# Designing a minibinder for an anti-sigma factor antagonist

The target is an anti-sigma factor antagonist from Planctomycetota.

Target sequence: MFERTRQGTVDLIRGDQSLTVATVEDFCKVLDSCMHQRRSRIVLDLSGIPLIDSRGMEMLVDYQRQSMSCGGAIKLASASNLCRDILKATNVIAMFDMFENSIAAIGSFAK

Starting binder, the first reference: PPASEEEREAFAERNLDRLRRVLGGDARVTVDELPDDVFSFEIRRVSDPDEVAYLDAREDSDRPFLAAA

Folding the sequences together gives this model.
């Protein structure tokens, strides 16, 4: 299950399932709710997300490109060691700012 | 010229070794060759072996671990 909450001007997204072919559609619905044609400020809290597969990573990359094209960004927080290693091994990590926790990620948008 | 069997084997071995090195003891990684020069790397979490993710790679891709986008 994936959910969105608002923290000031930032949308915080959390989940409790791996980002895979089985769950990516549900995640896209939540991201779409944040992706209006304006500067989106999104933090994805990965603390409850054990694994990411190629479909999940493709989805993240596509939404990051869409967000950046409109002056926004998706930032990642609280990735487990395994998720961080998967993102590193696939070089997807290069497209995102990574944070130890969601508070730091949310705060980064205040610059 | 078409890619040789040796080139495909080197690609698969190189990426398998890299994935195992990066993921370490947190996951077990195996590779299978699929049609159209796609390699599927199965990542099975050690702490919960029922948790499995697949990373697909294509030798001709600028981003070898992204799906065919």

Every structure and outcome described here comes from computation, not measurement.

## 1. Positions 19, 63 and 66

The binder changes from L to V at position 19, R to G at 63 and L to M at 66. The modelled interface deteriorates. In the reference, binder L19 grazes target A89, binder R63 lies near the like-charged target R65, and binder L66 rests on target M57, E58 and V61. Removing a repulsion sounds useful, but the variant has no reliable placement to show what happens, and it is dropped.

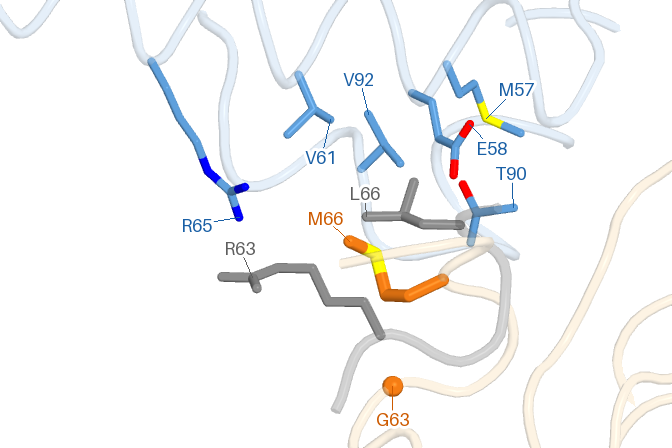
Binder changes L66M and R63G near target M57, E58, V61 and R65, with old side chains gray, new ones orange and target residues blue. These views use one predicted model apiece and draw its polar contacts as dashes; the text follows the consensus of the predictions, so the two can differ.

## 2. Positions 22 and 26

With V to A at position 22 and D to Q at 26, predicted affinity increases greatly. Binder D26 sat in a loop close to target D85, pairing two negative charges. The neutral, longer Q26 hydrogen-bonds to target D85 and the L82 backbone, and packs against N81 and L82. Binder A22 only brushes target D85 and A89, where V22 packed, and binder R18 loses its hydrogen bond to the target A89 backbone. Turning repulsion into hydrogen bonding is the likeliest benefit, though neither change is tested alone. Both enter the reference.

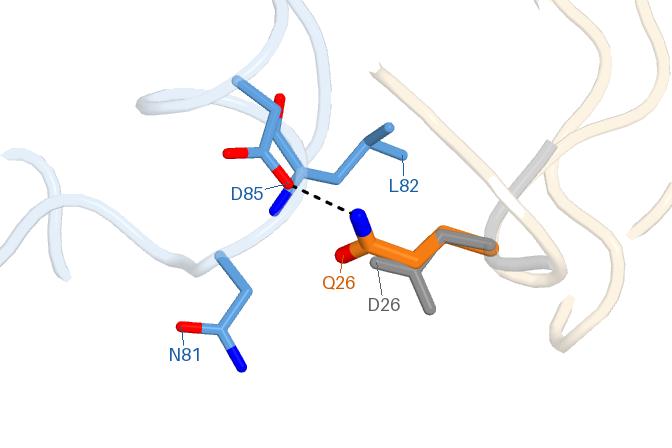
Binder change D26Q beside target N81, L82 and D85.

## 3. Positions 55, 67 and 69

Changing L to F at position 55, A to I at 67 and A to E at 69 is expected to hurt badly. Binder strand residue 55 extends its contact from target D53 to S54, M57 and I86, while the two tail changes add nothing. Meanwhile, binder L23 leaves target D85, and binder Q26 loses target N81 and its bond to the L82 backbone. The bulky ring may gain local contact by shifting the binder.

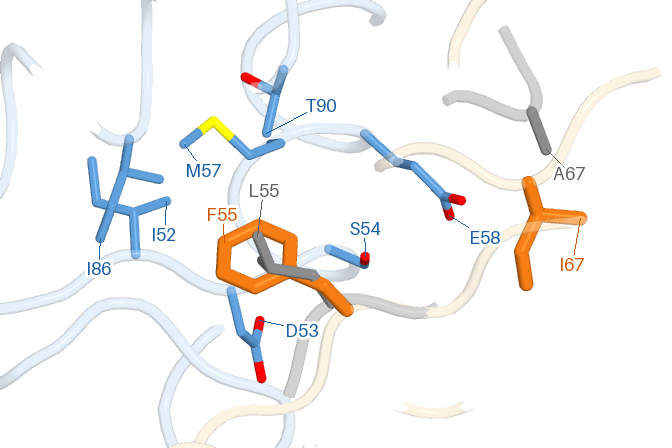
Binder changes L55F and A67I among target D53, S54, M57, E58 and I86.

## 4. Positions 19 and 69

This variant combines L to V at position 19 with A to W at 69, and it comes out far behind in the prediction. Binder A69 has no stable contact to lose, and no dependable complex emerges. V19 also appeared in variant 1, so shortening this helix residue may disturb the binder's own packing, but W69 could equally contribute.

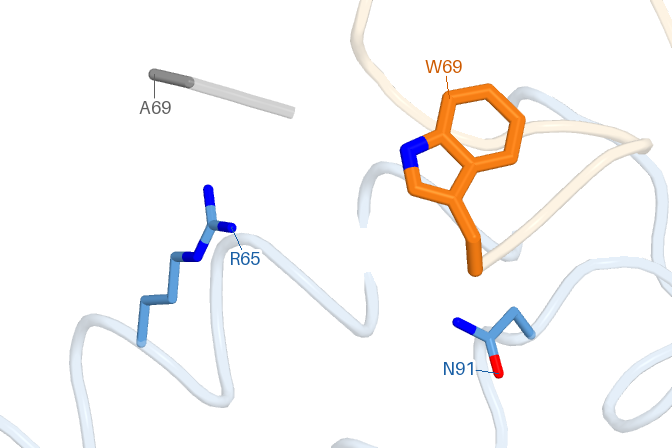
Binder change A69W, overlaid on the reference pose, near target R65 and N91.

## 5. Positions 26 and 68

After Q to N at position 26 and A to N at 68, predicted affinity decreases. Binder N26 keeps the amide but is one carbon shorter. It only skims target N81 and L82 and forms neither of glutamine's hydrogen bonds, suggesting that reach matters. Binder residue 68 stays off the target, and binder L66 loses target M57.

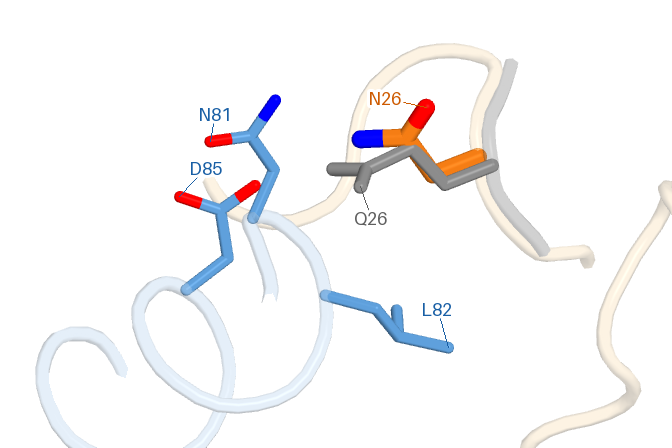
Binder change Q26N beside target N81, L82 and D85.

## 6. Positions 40, 54 and 67

The changes are S to R at position 40, Y to N at 54 and A to G at 67. The modelled interface improves. Binder residue 54 keeps its backbone-to-backbone hydrogen bond with target S54, which needs no aromatic ring. Binder residue 40 stays clear of the target, and 67 still grazes target E58. Binder R18 regains the target A89 backbone, while binder E51 loses target L51. These small shifts do not clearly explain the gain. All three changes join the reference.

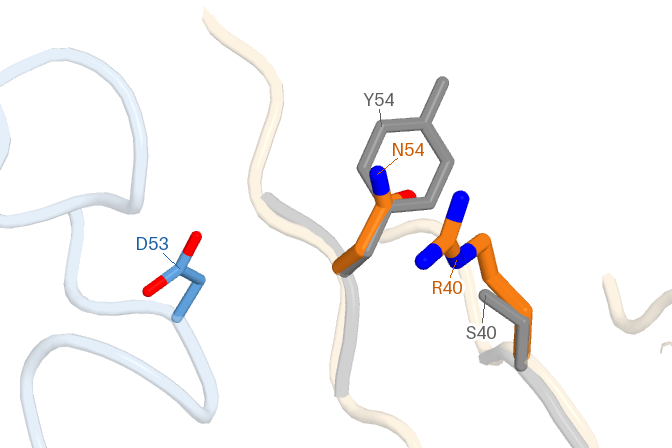
Binder changes Y54N and S40R, with target D53.

## 7. Positions 56, 59 and 68

D to Y at position 56, E to A at 59 and A to V at 68 are together expected to hurt. Binder Y56 keeps the backbone bond to target S54 and adds packing there. Binder residue 59 remains out of contact, V68 brushes target E58, and binder E51 regains target L51. However, binder F65 loses its backbone bond to target S54, and binder L66 leaves target M57 and V92. The loosened loop probably outweighs the gains.

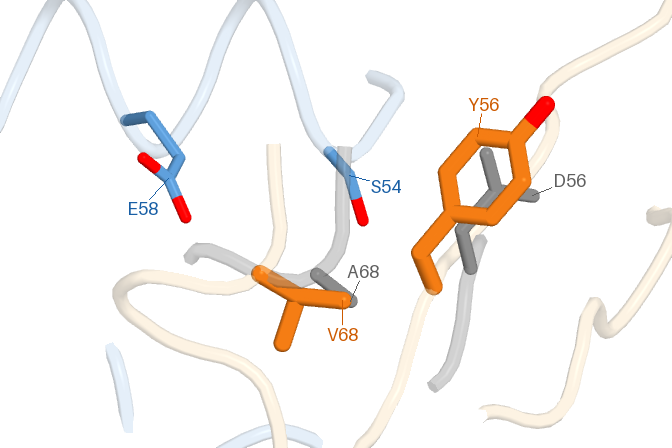
Binder changes D56Y and A68V near target S54 and E58.

## 8. Positions 2, 56 and 68

Here P to L at position 2 accompanies D to Y at 56 and A to V at 68. The variant comes out behind in the prediction. Binder Y56 retains only the backbone bond to target S54, binder residues 2 and 68 make no lasting contact, and binder E51 loses target P50. Two setbacks cast suspicion on the Y56 and V68 pair without separating them.

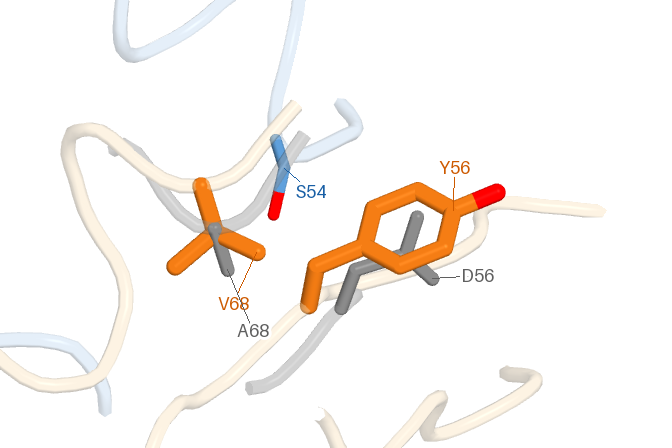
Binder changes D56Y and A68V, with target S54.

## 9. Positions 22 and 27

With A to L at position 22 and A to I at 27, the modelled interface deteriorates sharply. Binder A22 lies lightly against target D85 and A89, and binder A27 against target L82. The variant cannot be placed with confidence. Larger side chains may crowd this target helix, so light contact need not mean spare room.

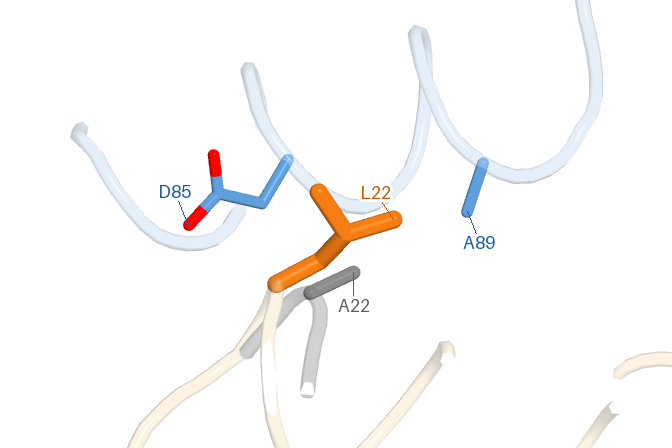
Binder change A22L near target D85 and A89.

## 10. Positions 26, 54 and 65

This variant carries Q to M at position 26, N to D at 54 and F to Y at 65. Predicted affinity decreases steeply. No trustworthy pose results, so explanations are tentative. Methionine cannot reproduce the amide bonds of binder Q26, binder D54 brings negative charge near target D53, and binder Y65 adds a hydroxyl to a ring that packed on target T90.

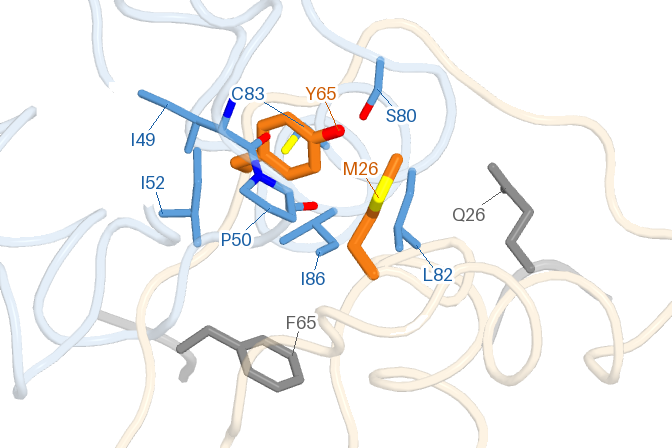
Binder changes Q26M and F65Y, overlaid on the reference pose, with target P50, I52, L82 and I86.

## 11. Positions 23, 43 and 51

Changing L to T at position 23, I to H at 43 and E to D at 51 is expected to hurt severely. In the reference, binder L23 covers target L82, D85 and I86, and binder I43 also meets I86. Binder E51 hydrogen-bonds to target S18 and packs on P50. The variant's placement is uncertain, plausibly because polar replacements poorly suit the hydrophobic target L82 and I86.

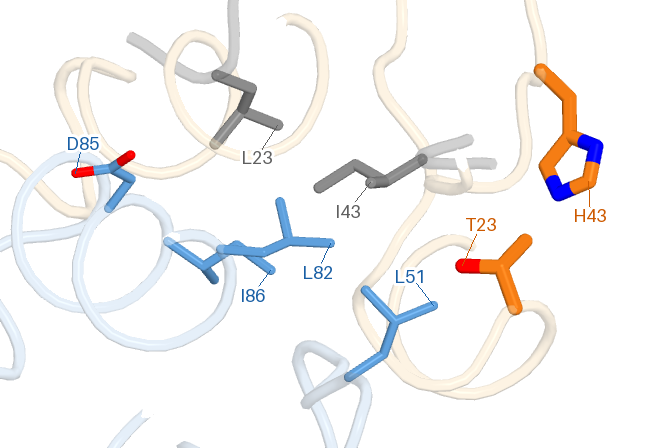
Binder changes L23T and I43H, overlaid on the reference pose, near target L51, L82, D85 and I86.

## 12. Positions 45 and 69

R to K at position 45 and A to R at 69 leave the variant far behind in the prediction. Binder strand residue R45 packs against target P50, L51 and L82, while binder A69 just reaches target R55. Lysine preserves the charge at 45, and the new arginine might repel target R55, but without a reliable pose the cause stays open.

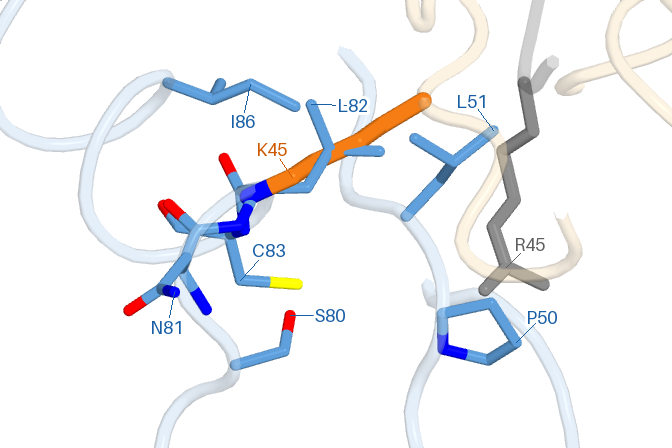
Binder change R45K, overlaid on the reference pose, near target P50, L51 and L82.

## 13. Positions 26, 51 and 56

The binder takes Q to R at position 26, E to D at 51 and D to W at 56. The modelled interface deteriorates greatly. Binder R26 forms a salt bridge with target D85 and still packs on N81 and L82, but its backbone partner moves from L82 to N81. Binder D51 keeps the bond to target S18 while trading P50 for L51, and binder W56 keeps its backbone bond and packs on target S54. These reasonable-looking contacts do not explain the loss.

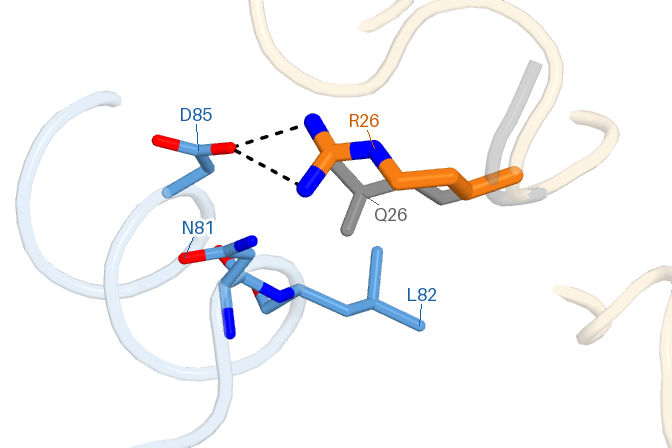
Binder change Q26R beside target N81, L82 and D85.

## 14. Positions 46 and 66

With V to T at position 46 and L to I at 66, predicted affinity is essentially unchanged. Binder residue 46 is off the interface either way. Binder I66 keeps target V92 and exchanges M57 for E58, so this site seems to tolerate a similar aliphatic shape. The reference is retained.

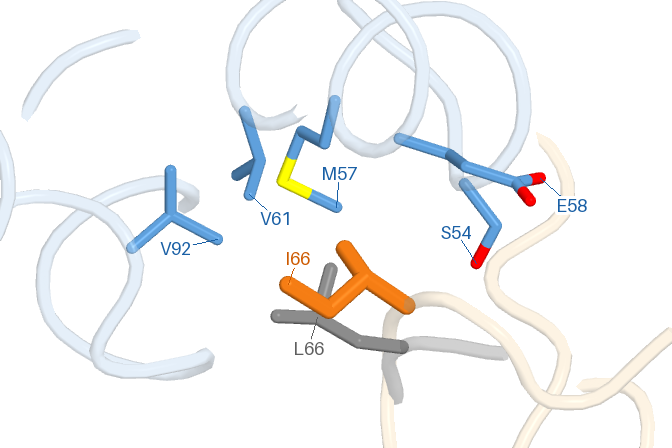
Binder change L66I among target M57, E58, V61 and V92.

## 15. Positions 26, 45 and 54

Q to K at position 26, R to S at 45 and N to P at 54 are expected to hurt greatly. Binder K26 packs along the same target helix and forms a salt bridge with D85, but lacks the bond to the L82 backbone. Binder S45 only grazes target L82. Binder P54 keeps the backbone bond to target S54 and adds packing on D53, and binder E51 gains target L51. As in variant 13, a salt bridge fails to rescue the combination.

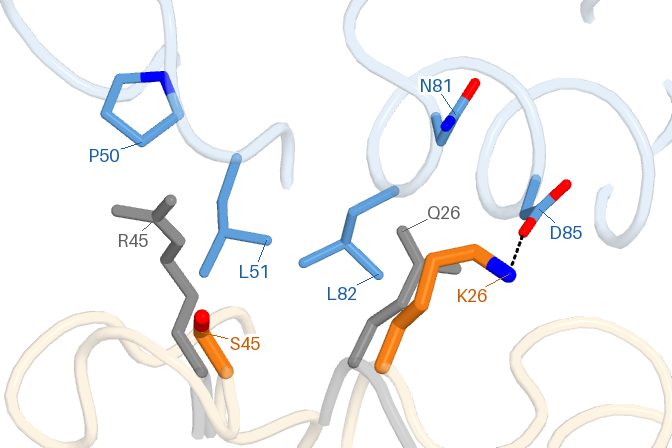
Binder changes Q26K and R45S near target P50, L51, N81, L82 and D85.

## 16. Positions 26, 55 and 65

Following Q to F at position 26, L to K at 55 and F to L at 65, predicted affinity decreases sharply. No credible complex is modelled. Binder F26 has no side-chain hydrogen-bonding group, binder K55 puts charge where leucine met target D53 and the hydrophobic I86, and binder L65 removes the ring that lay on target T90. Any of these could contribute.

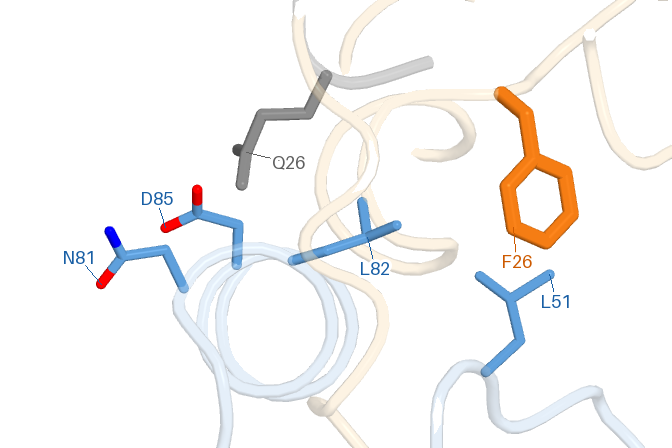
Binder change Q26F, overlaid on the reference pose, near target N81, L82 and D85.

## 17. Positions 23, 45 and 67

This variant has L to Y at position 23, R to L at 45 and G to H at 67. It comes out far behind in the prediction, with no settled pose. Tyrosine may be too large for binder L23's place against target L82, D85 and I86. Binder residue 45's packing and residue 67's slight contact with target E58 are also at stake, so blame cannot be assigned.

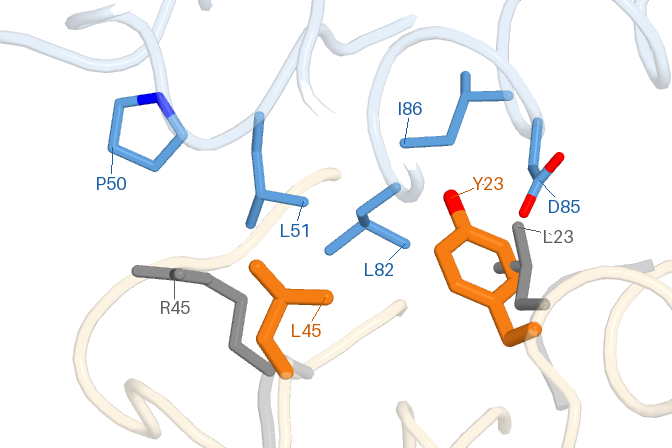
Binder changes L23Y and R45L, overlaid on the reference pose, near target P50, L51, L82, D85 and I86.

## 18. Positions 45, 65 and 66

With R to L at position 45, F to V at 65 and L to Y at 66, the modelled interface deteriorates substantially. Binder L45 retains only target L51. Binder V65 loses target T90 and the bond to S54, and binder Y66 meets target E58 instead of M57 and V92. Binder P64 picks up target T90 and binder N54 gains backbone bonding to target S54, but binder R18 and Q26 lose their bonds to the target backbone. The whole binder appears to shift.

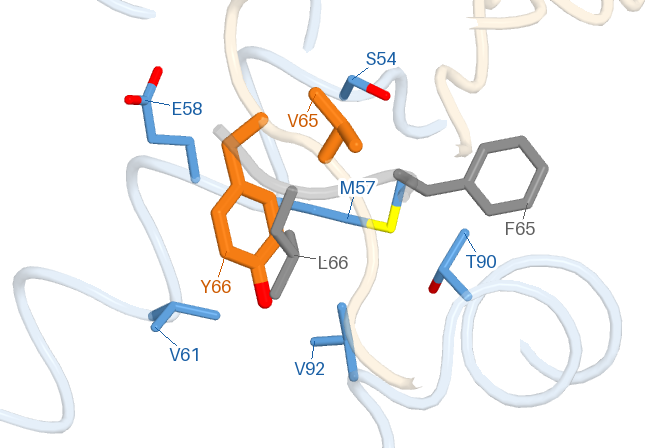
Binder changes L66Y and F65V among target S54, M57, E58, T90 and V92.

## 19. Positions 5, 45 and 51

The changes are E to R at position 5, R to A at 45 and E to L at 51. Predicted affinity increases. Binder residue 5 stays away from the target, and binder A45 only brushes target L82. Binder L51 gives up glutamate's bond to target S18 but packs on both target P50 and target L51, which binder R45 used to cover. Leucine may suit this nonpolar patch better, with alanine making room, although no variant separates the changes. All three are kept.

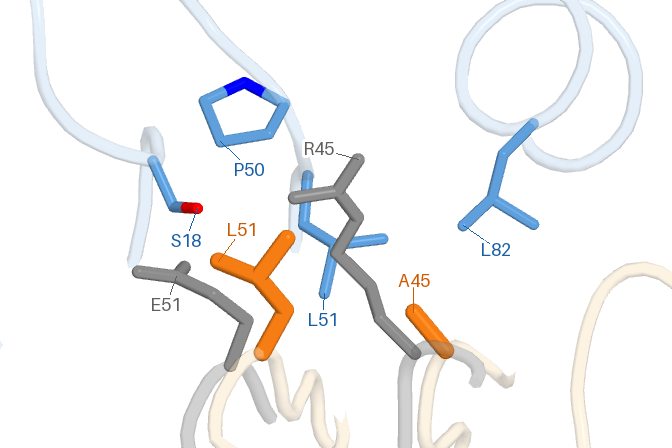
Binder changes E51L and R45A near target S18, P50, L51 and L82.

## What this target wants from a binder

Variant 19 is the best design overall, far ahead of the start in the prediction, and its interface is modelled with confidence.

Final binder: PPASREEREAFAERNLDRLRRALGGQARVTVDELPDDVFRFEIRAVSDPDLVANLDAREDSDRPFLGAA

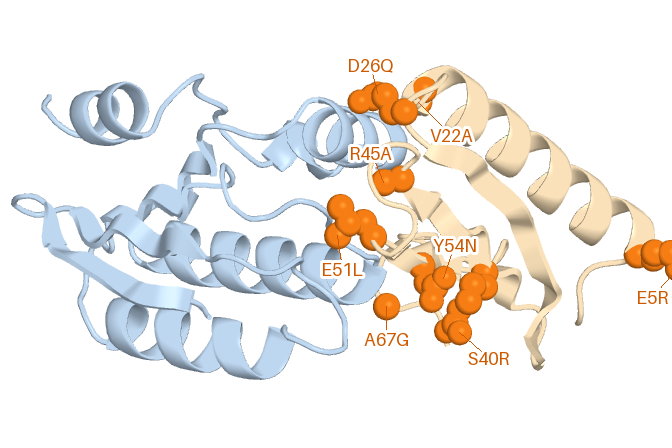
The whole final complex, with the target pale blue, the binder pale orange and side chains that differ from the start as orange spheres.

Along the target helix bearing N81 to A89, the predictions favor glutamine at binder position 26, neutral and long enough to bond with both target D85 and the L82 backbone. Every variant replacing it falls behind, though always with other changes present. They also favor aliphatic L23 and I43 in the binder against target I86, and small residues at 22 and 27. Binder R18 adds a bond to the target A89 backbone.

Around target P50 to S54, the predictions favor leucine at binder position 51 together with alanine at 45, and modest nonpolar side chains at 53 and 55. Binder residues 54 and 56 hold target S54 through their backbones. In the following binder loop, F65 bonds to target S54 and covers T90, while leucine or isoleucine at 66 meets target V92 and its surroundings.

The predictions argue against negative charge facing target D85, polar residues against I86, and new aromatic bulk at binder positions 23, 55, 56 or 66. Most of these lessons come from combined changes, and they suggest judging each added contact by what the rest of the interface loses.